# Tuning a nanobody against the S1-like domain of wheat eIF1A

The target is the S1-like domain of eukaryotic translation initiation factor 1A from wheat (Triticum aestivum). The site combines the domain's N-terminal loop, where hydrophobic side chains sit among charged ones, with neighboring strands and loops.

Target sequence: DKRELVFKEDGQEYAQVTRMLGNGRCEAICVDGTKRLCHIRGKMHKKVWIAAGDIVLVGLRDYQDDKADVILKYM

Starting nanobody (VHH): QWQLVESGGGLVQAGGSLRLSCTASGFISSNSIMGWYRQTAGNEREWVAFIIGGSITDYADSVKGRFTISRDNAKNTVYLQMNSLKPEDTAVYYCATQLFFGGGRGSGPVYWGQGTPVTVSS

A model of the two together, with the target as the first chain:
Amino acid sequence: DKRELVFKEDGQEYAQVTRMLGNGRCEAICVDGTKRLCHIRGKMHKKVWIAAGDIVLVGLRDYQDDKADVILKYM
Amino acid sequence: QWQLVESGGGLVQAGGSLRLSCTASGFISSNSIMGWYRQTAGNEREWVAFIIGGSITDYADSVKGRFTISRDNAKNTVYLQMNSLKPEDTAVYYCATQLFFGGGRGSGPVYWGQGTPVTVSS
Repeated sequence: DKRELVFKEDGQEYAQVTRMLGNGRCEAICVDGTKRLCHIRGKMHKKVWIAAGDIVLVGLRDYQDDKADVILKYM
Repeated sequence: QWQLVESGGGLVQAGGSLRLSCTASGFISSNSIMGWYRQTAGNEREWVAFIIGGSITDYADSVKGRFTISRDNAKNTVYLQMNSLKPEDTAVYYCATQLFFGGGRGSGPVYWGQGTPVTVSS
């Protein structure tokens, strides 16, 4: 059971999920202090269960700073 | 020039405890991610724990309940408290961190320490 820690890249941020919103969406507080609406892509949604309290890496959007996309779940 | 230095490793009997420290030679943002890994000879590094900021933590299944990661941002130091040690915890322990650039959108290089050996005798 080898899980590696993935470090963020430019345009990404670490976040903790605060609540699930349904329809592939969740709310998360990012370590930069910003609360964002995060989308969970369909491929990931089938493979990974995400719940409140989970720690995720999100991709930030250039022109919608209040939104992001879930890249991976650390647990 | 910029370095992470691990300390606190050594020889301990099974069931014992050790506290590892990882100190940075320069400033680390309070919002950084810090992680511990371990490696035995001939094997890949195994992730052990991480901490983001001051309180967001997670652990590999093999160490949950026995190891605790914490940090003292004023001292640029991360700790790994290792309790109830087992012979299978024997490894060289490394810490790693990522420096940040800019206000939350930037990323920076990842730095690794040189490692501190831990031996747990049966």

Numbering runs sequentially along each chain, without an antibody scheme. All structures and binding outcomes here are computed rather than measured.

At the start, binder I33, F50, Q98 and V110 gather around a patch formed by target L5, F7 and Y14. CDR2 also reaches target I55, Y74 and M75, while CDR3 follows the target loop from K8 to G11. Each mutant is built on the current lead and compared with it.

## 1. I to M at position 33

The model suggests that this CDR1 mutation leaves affinity higher than before. Methionine keeps isoleucine's contacts with target L5, F7 and Y14 and adds target Y74, although binder Q98 loses its hydrogen bond to target Y14. A longer, unbranched side chain may fit this aromatic patch more easily. The mutant becomes the current lead.

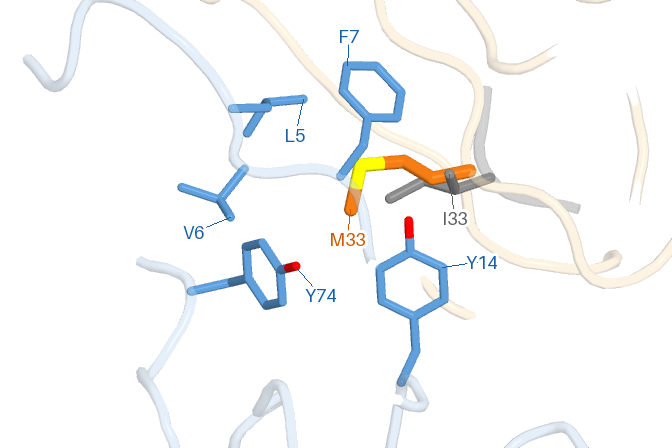
I to M at position 33, with the old side chain gray, the new one orange, and target L5, V6, F7, Y14 and Y74 blue. These views use one predicted model apiece and draw its polar contacts as dashes; the discussion ignores those that don't recur across predictions.

## 2. F to R at position 100

Following this CDR3 mutation, the complex shows impaired predicted binding. Binder F100 has no stable target partner in the current lead, and the arginine mutant cannot be placed reliably, so the contacts do not explain the drop. The lead is unchanged.

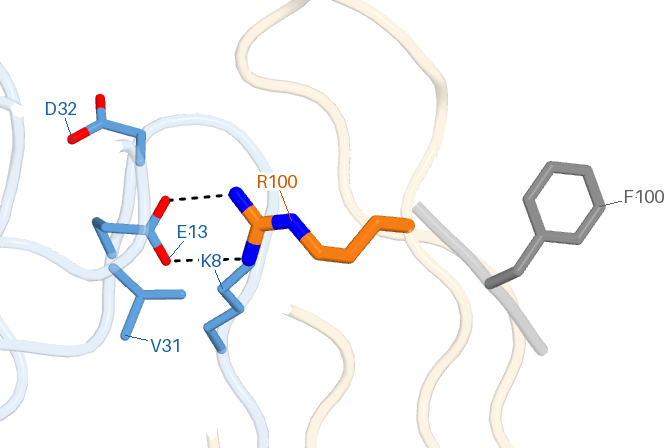
F to R at position 100, with target K8, E13, V31 and D32.

## 3. I to L at position 56, F to R at position 100, G to R at position 106

In this triple mutant, predicted binding is enhanced. In CDR2, residue 56 moves from target I55 to target Q16. In CDR3, R100 now forms a salt bridge with target E13 and lies against target K8 despite their like charges. Binder R106, like the glycine before it, only grazes the target, while binder S107 trades a hydrogen bond to target D10 for bonding with target K8.

Since R100 alone is unfavorable, its value seems to depend on context, and no single mutation can take the credit. All three carry forward.

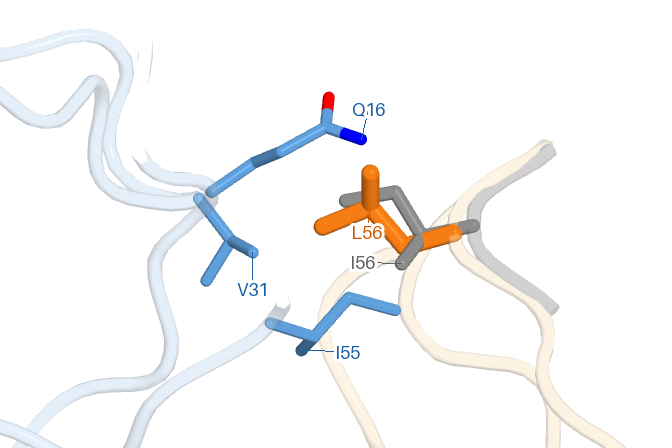
I to L at position 56, with target Q16, V31 and I55.

## 4. D to L at position 58

The computed effect of this CDR2 mutation is favorable for binding. Aspartate rests against target M75, whereas leucine contacts target I55 and Y74, a surface that plausibly prefers a nonpolar neighbor to a carboxylate. Binder F50 gives up those same partners, and framework W47 gains hydrogen bonds to the backbone of target K2 and R3. L58 joins the lead.

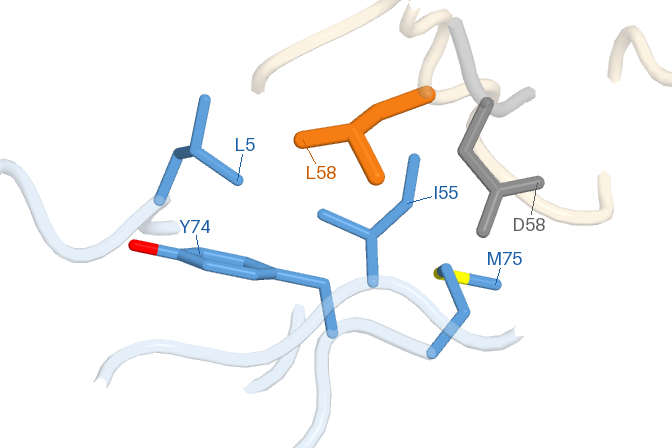
D to L at position 58, with target L5, I55, Y74 and M75.

## 5. V to I at position 110

The model suggests that this CDR3 mutation leaves affinity far lower than before. Both side chains touch target F7, but binder M33 loses target L5 and Y14, and binder N31 loses its hydrogen bond to the backbone of target V31. The extra carbon may push the surfaces out of register, even though binder Y37 and W47 find new contacts. The lead keeps V110.

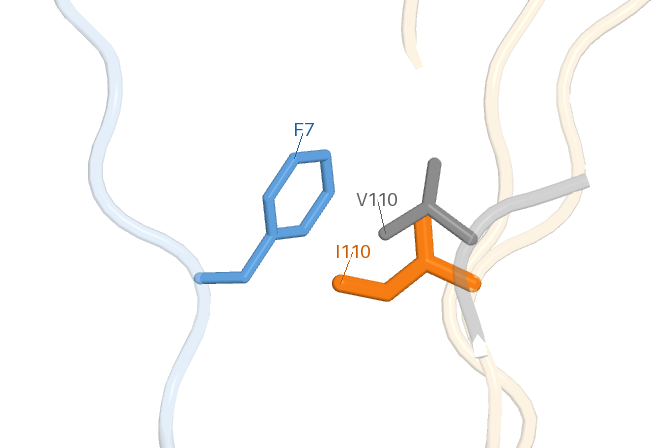
V to I at position 110, with target F7.

## 6. R to G at position 100

Following this mutation, modelled binding is impaired. Glycine offers neither the salt bridge to target E13 nor the packing against target K8, and binder S107 also stops hydrogen bonding to that lysine. This suggests that arginine is useful in the present background, though glycine may also loosen CDR3. The lead keeps R100.

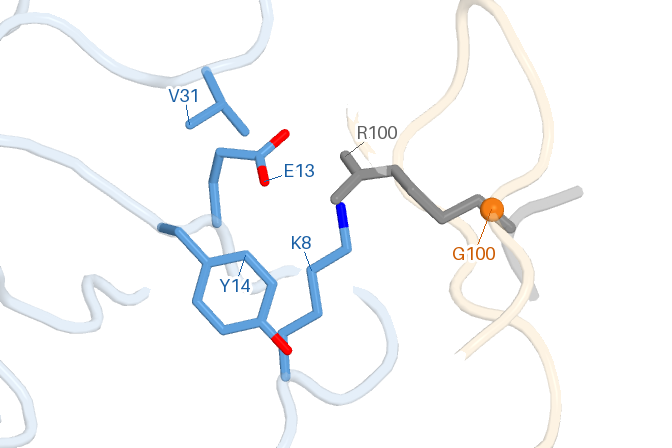
R to G at position 100, with target K8, E13, Y14 and V31.

## 7. Q to L at position 98

In this CDR3 mutant, predicted binding is greatly diminished. Glutamine lies against target F7 and hydrogen bonds to the backbone of target K8. Leucine's side chain cannot make that bond, which is a plausible cause, but the mutant gives no dependable structure to check. The mutation is dropped.

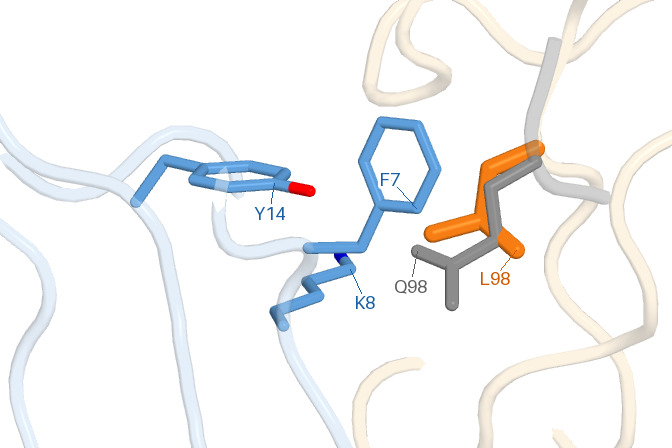
Q to L at position 98, with target F7, K8 and Y14.

## 8. L to N at position 56, L to R at position 58, R to Y at position 105

The computed effect of this combination is strongly unfavorable. In the current lead, L56 contacts target Q16, L58 covers target I55 and Y74, and R105 only brushes the target's N-terminal loop. The mutant's binding geometry is uncertain. Putting a charge back at position 58 could be costly, but the three mutations cannot be separated, and none is kept.

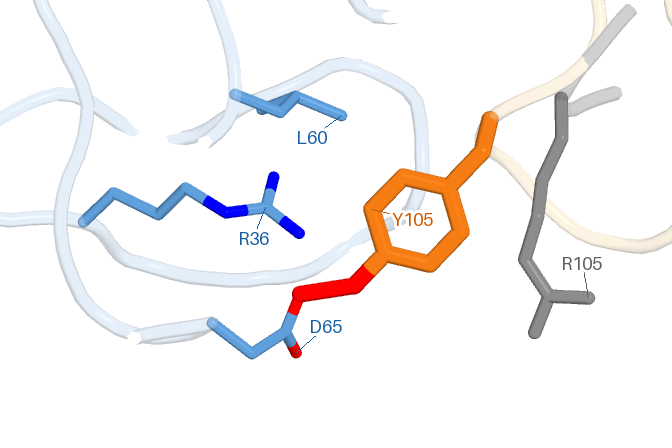
R to Y at position 105, with target R36, L60 and D65.

## 9. N to M at position 31, Y to F at position 59, G to E at position 104

The model suggests that these mutations together raise affinity. In CDR1, M31 gives up asparagine's hydrogen bond to the backbone of target V31 but packs across both V31 and D32 of the target. Binder residue 59 loses a marginal contact with target M75, and binder E104 only skims target K8, where glycine makes a backbone hydrogen bond.

Broader packing by methionine is one possible explanation, though no mutant isolates it. All three enter the lead.

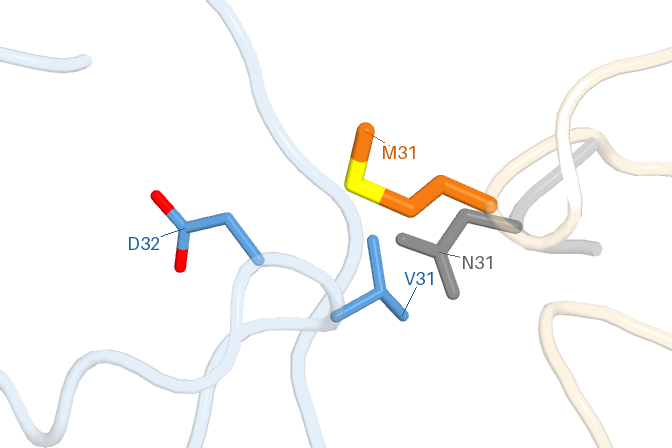
N to M at position 31, with target V31 and D32.

## 10. Q to E at position 98, R to Y at position 105, R to N at position 106

Following these CDR3 mutations, the complex shows impaired predicted binding. Binder E98 keeps the contact with target F7 and the hydrogen bond to target Y14, which the lead has regained. It loses the bond to the backbone of target K8, perhaps because a carboxylate lacks glutamine's donor group.

In this lead, R105 bonds to the backbone of target G11 and R61, touches target L60 and forms a salt bridge with target D62. Tyrosine exchanges all that for packing against target D32. Binder N106 settles closer to target D10, while binder Y37 loses its hydrogen bonds to target E4 and L5. Any of these losses could matter, and the lead stands.

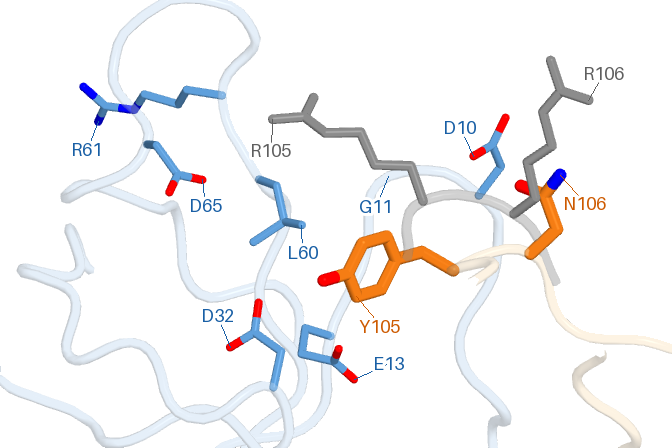
R to Y at position 105 and R to N at position 106, with target D10, G11, E13, D32, L60, R61 and D65.

## 11. L to V at position 58

In this mutant, predicted binding is sharply diminished. Valine still touches target I55 and Y74 but misses target L5, which leucine reaches in the current lead. Binder M33 also loses target L5, and binder M31 loses target D32. Nonpolar character alone appears insufficient here without leucine's reach, and the lead keeps L58.

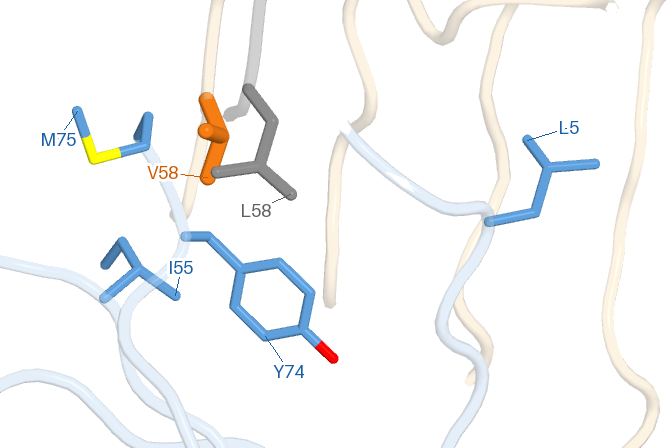
L to V at position 58, with target L5, I55, Y74 and M75.

## 12. F to M at position 50

The computed effect of this CDR2 mutation is strongly unfavorable. Phenylalanine sits against target L5 and F7, whereas methionine meets target V6 and Y74, and binder M33 loses target L5 and Y14. The flat, rigid ring probably helps hold the target loop in place for its neighbors. The lead keeps F50.

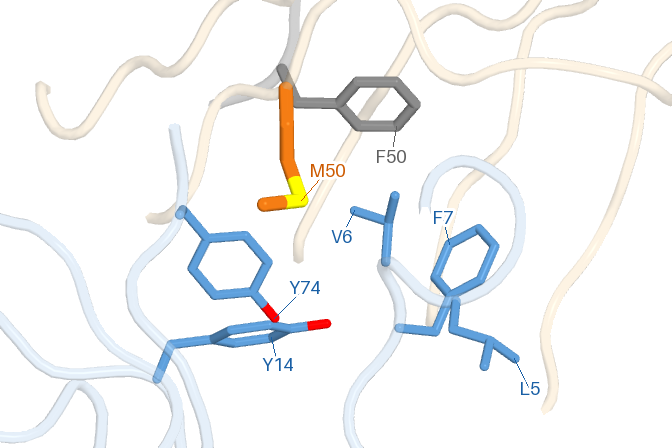
F to M at position 50, with target L5, V6, F7, Y14 and Y74.

## 13. M to I at position 33, F to Y at position 101, R to G at position 106

The model suggests that this set leaves affinity about where it was. Binder I33 retains target F7 and Y14, but both it and binder L58 lose target L5. Binder position 101 has no lasting contact either way, and position 106 stays at the fringe of target K8 and D10.

Methionine's earlier advantage may depend on background or be offset by the other mutations. The current lead is retained.

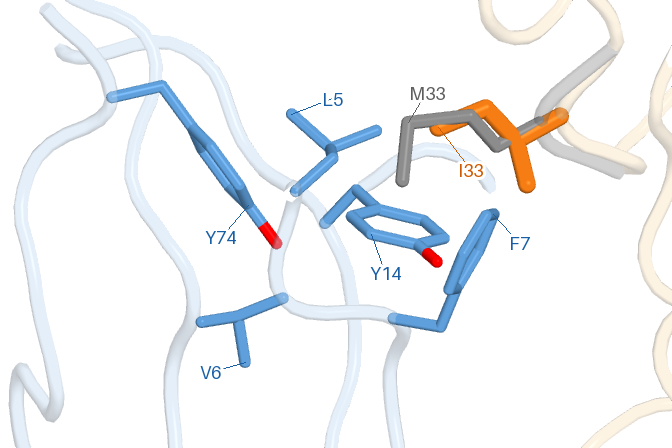
M to I at position 33, with target L5, V6, F7, Y14 and Y74.

## 14. Q to L at position 98, on the updated lead

Following this mutation, predicted binding is again severely impaired. Glutamine now hydrogen bonds to target Y14 as well as the backbone of target K8, while resting on target F7. The leucine mutant has no trustworthy placement, but the same result in two backgrounds suggests that the amide matters. The lead keeps Q98.

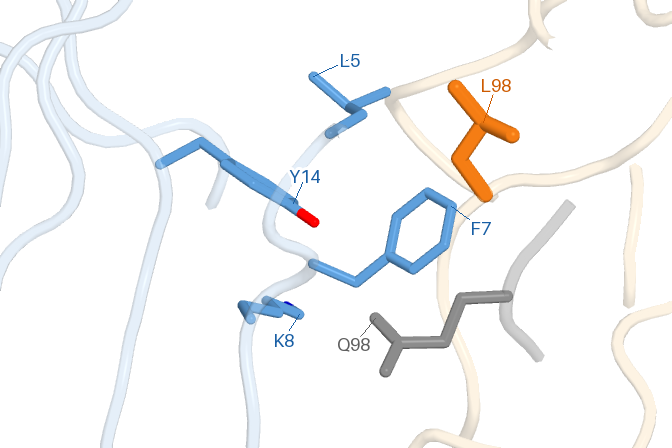
Q to L at position 98, with target L5, F7, K8 and Y14.

## 15. Q to I at position 98

In this mutant, modelled binding is greatly diminished, and no reliable arrangement of the complex emerges. Like leucine, isoleucine could in principle pack against target F7 but cannot supply glutamine's side-chain hydrogen bonds. That shared deficit seems a likelier cause than the branching pattern. The mutation is dropped.

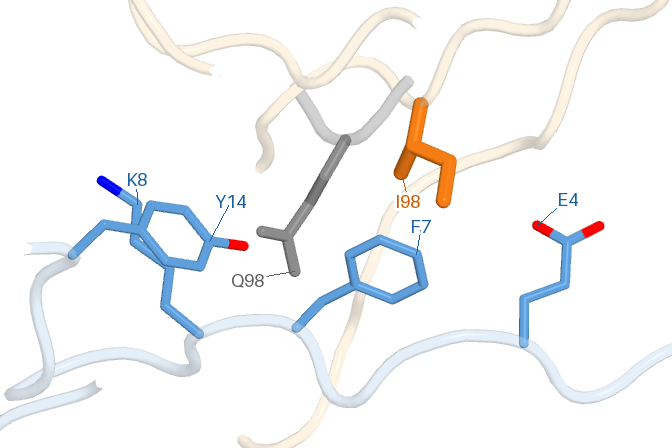
Q to I at position 98, with target E4, F7, K8 and Y14.

## What this target wants from a binder

The best design overall is mutant 9, predicted to bind far better than the start. It carries M31, M33, L56, L58, F59, R100, E104 and R106.

Final sequence: QWQLVESGGGLVQAGGSLRLSCTASGFISSMSMMGWYRQTAGNEREWVAFIIGGSLTLFADSVKGRFTISRDNAKNTVYLQMNSLKPEDTAVYYCATQLRFGGERRSGPVYWGQGTPVTVSS

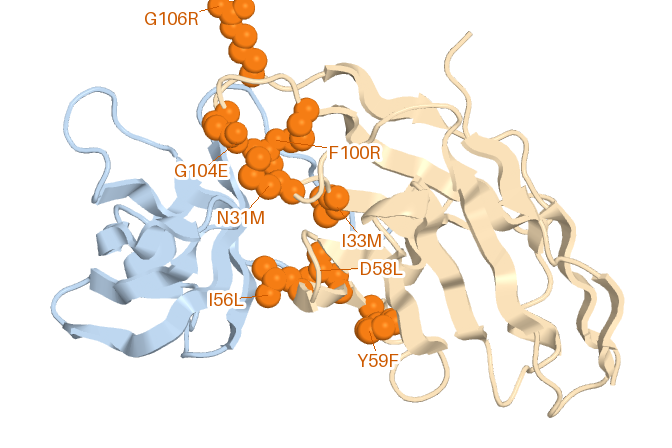
The final complex, with the target pale blue, the binder pale orange, and side chains that differ from the start as orange spheres.

The predictions favor a closely fitted hydrophobic surface over target L5, F7 and Y14, extending to target I55 and Y74. On the binder, that means an aromatic ring at 50, leucine's reach at 58 and a compact valine at 110. Methionine suits position 33, although isoleucine is tolerated in one combination.

Around that core, they favor specific polar partners. Binder Q98 is the clearest case, with an amide that bonds to target Y14 and the backbone of target K8. In the final background, binder R100 and R105 pair with target E13 and D62, while framework Y37 and W47 hydrogen bond to the target's N-terminal loop. The individual value of the mutations at binder positions 31, 56, 59, 104 and 106 remains unresolved.

The binder changes to avoid, according to the predictions, are aliphatic residues at 98, aspartate or valine at 58, methionine at 50, isoleucine at 110 and glycine at 100. Near target L5 and F7, even a one-carbon change can carry a large predicted cost.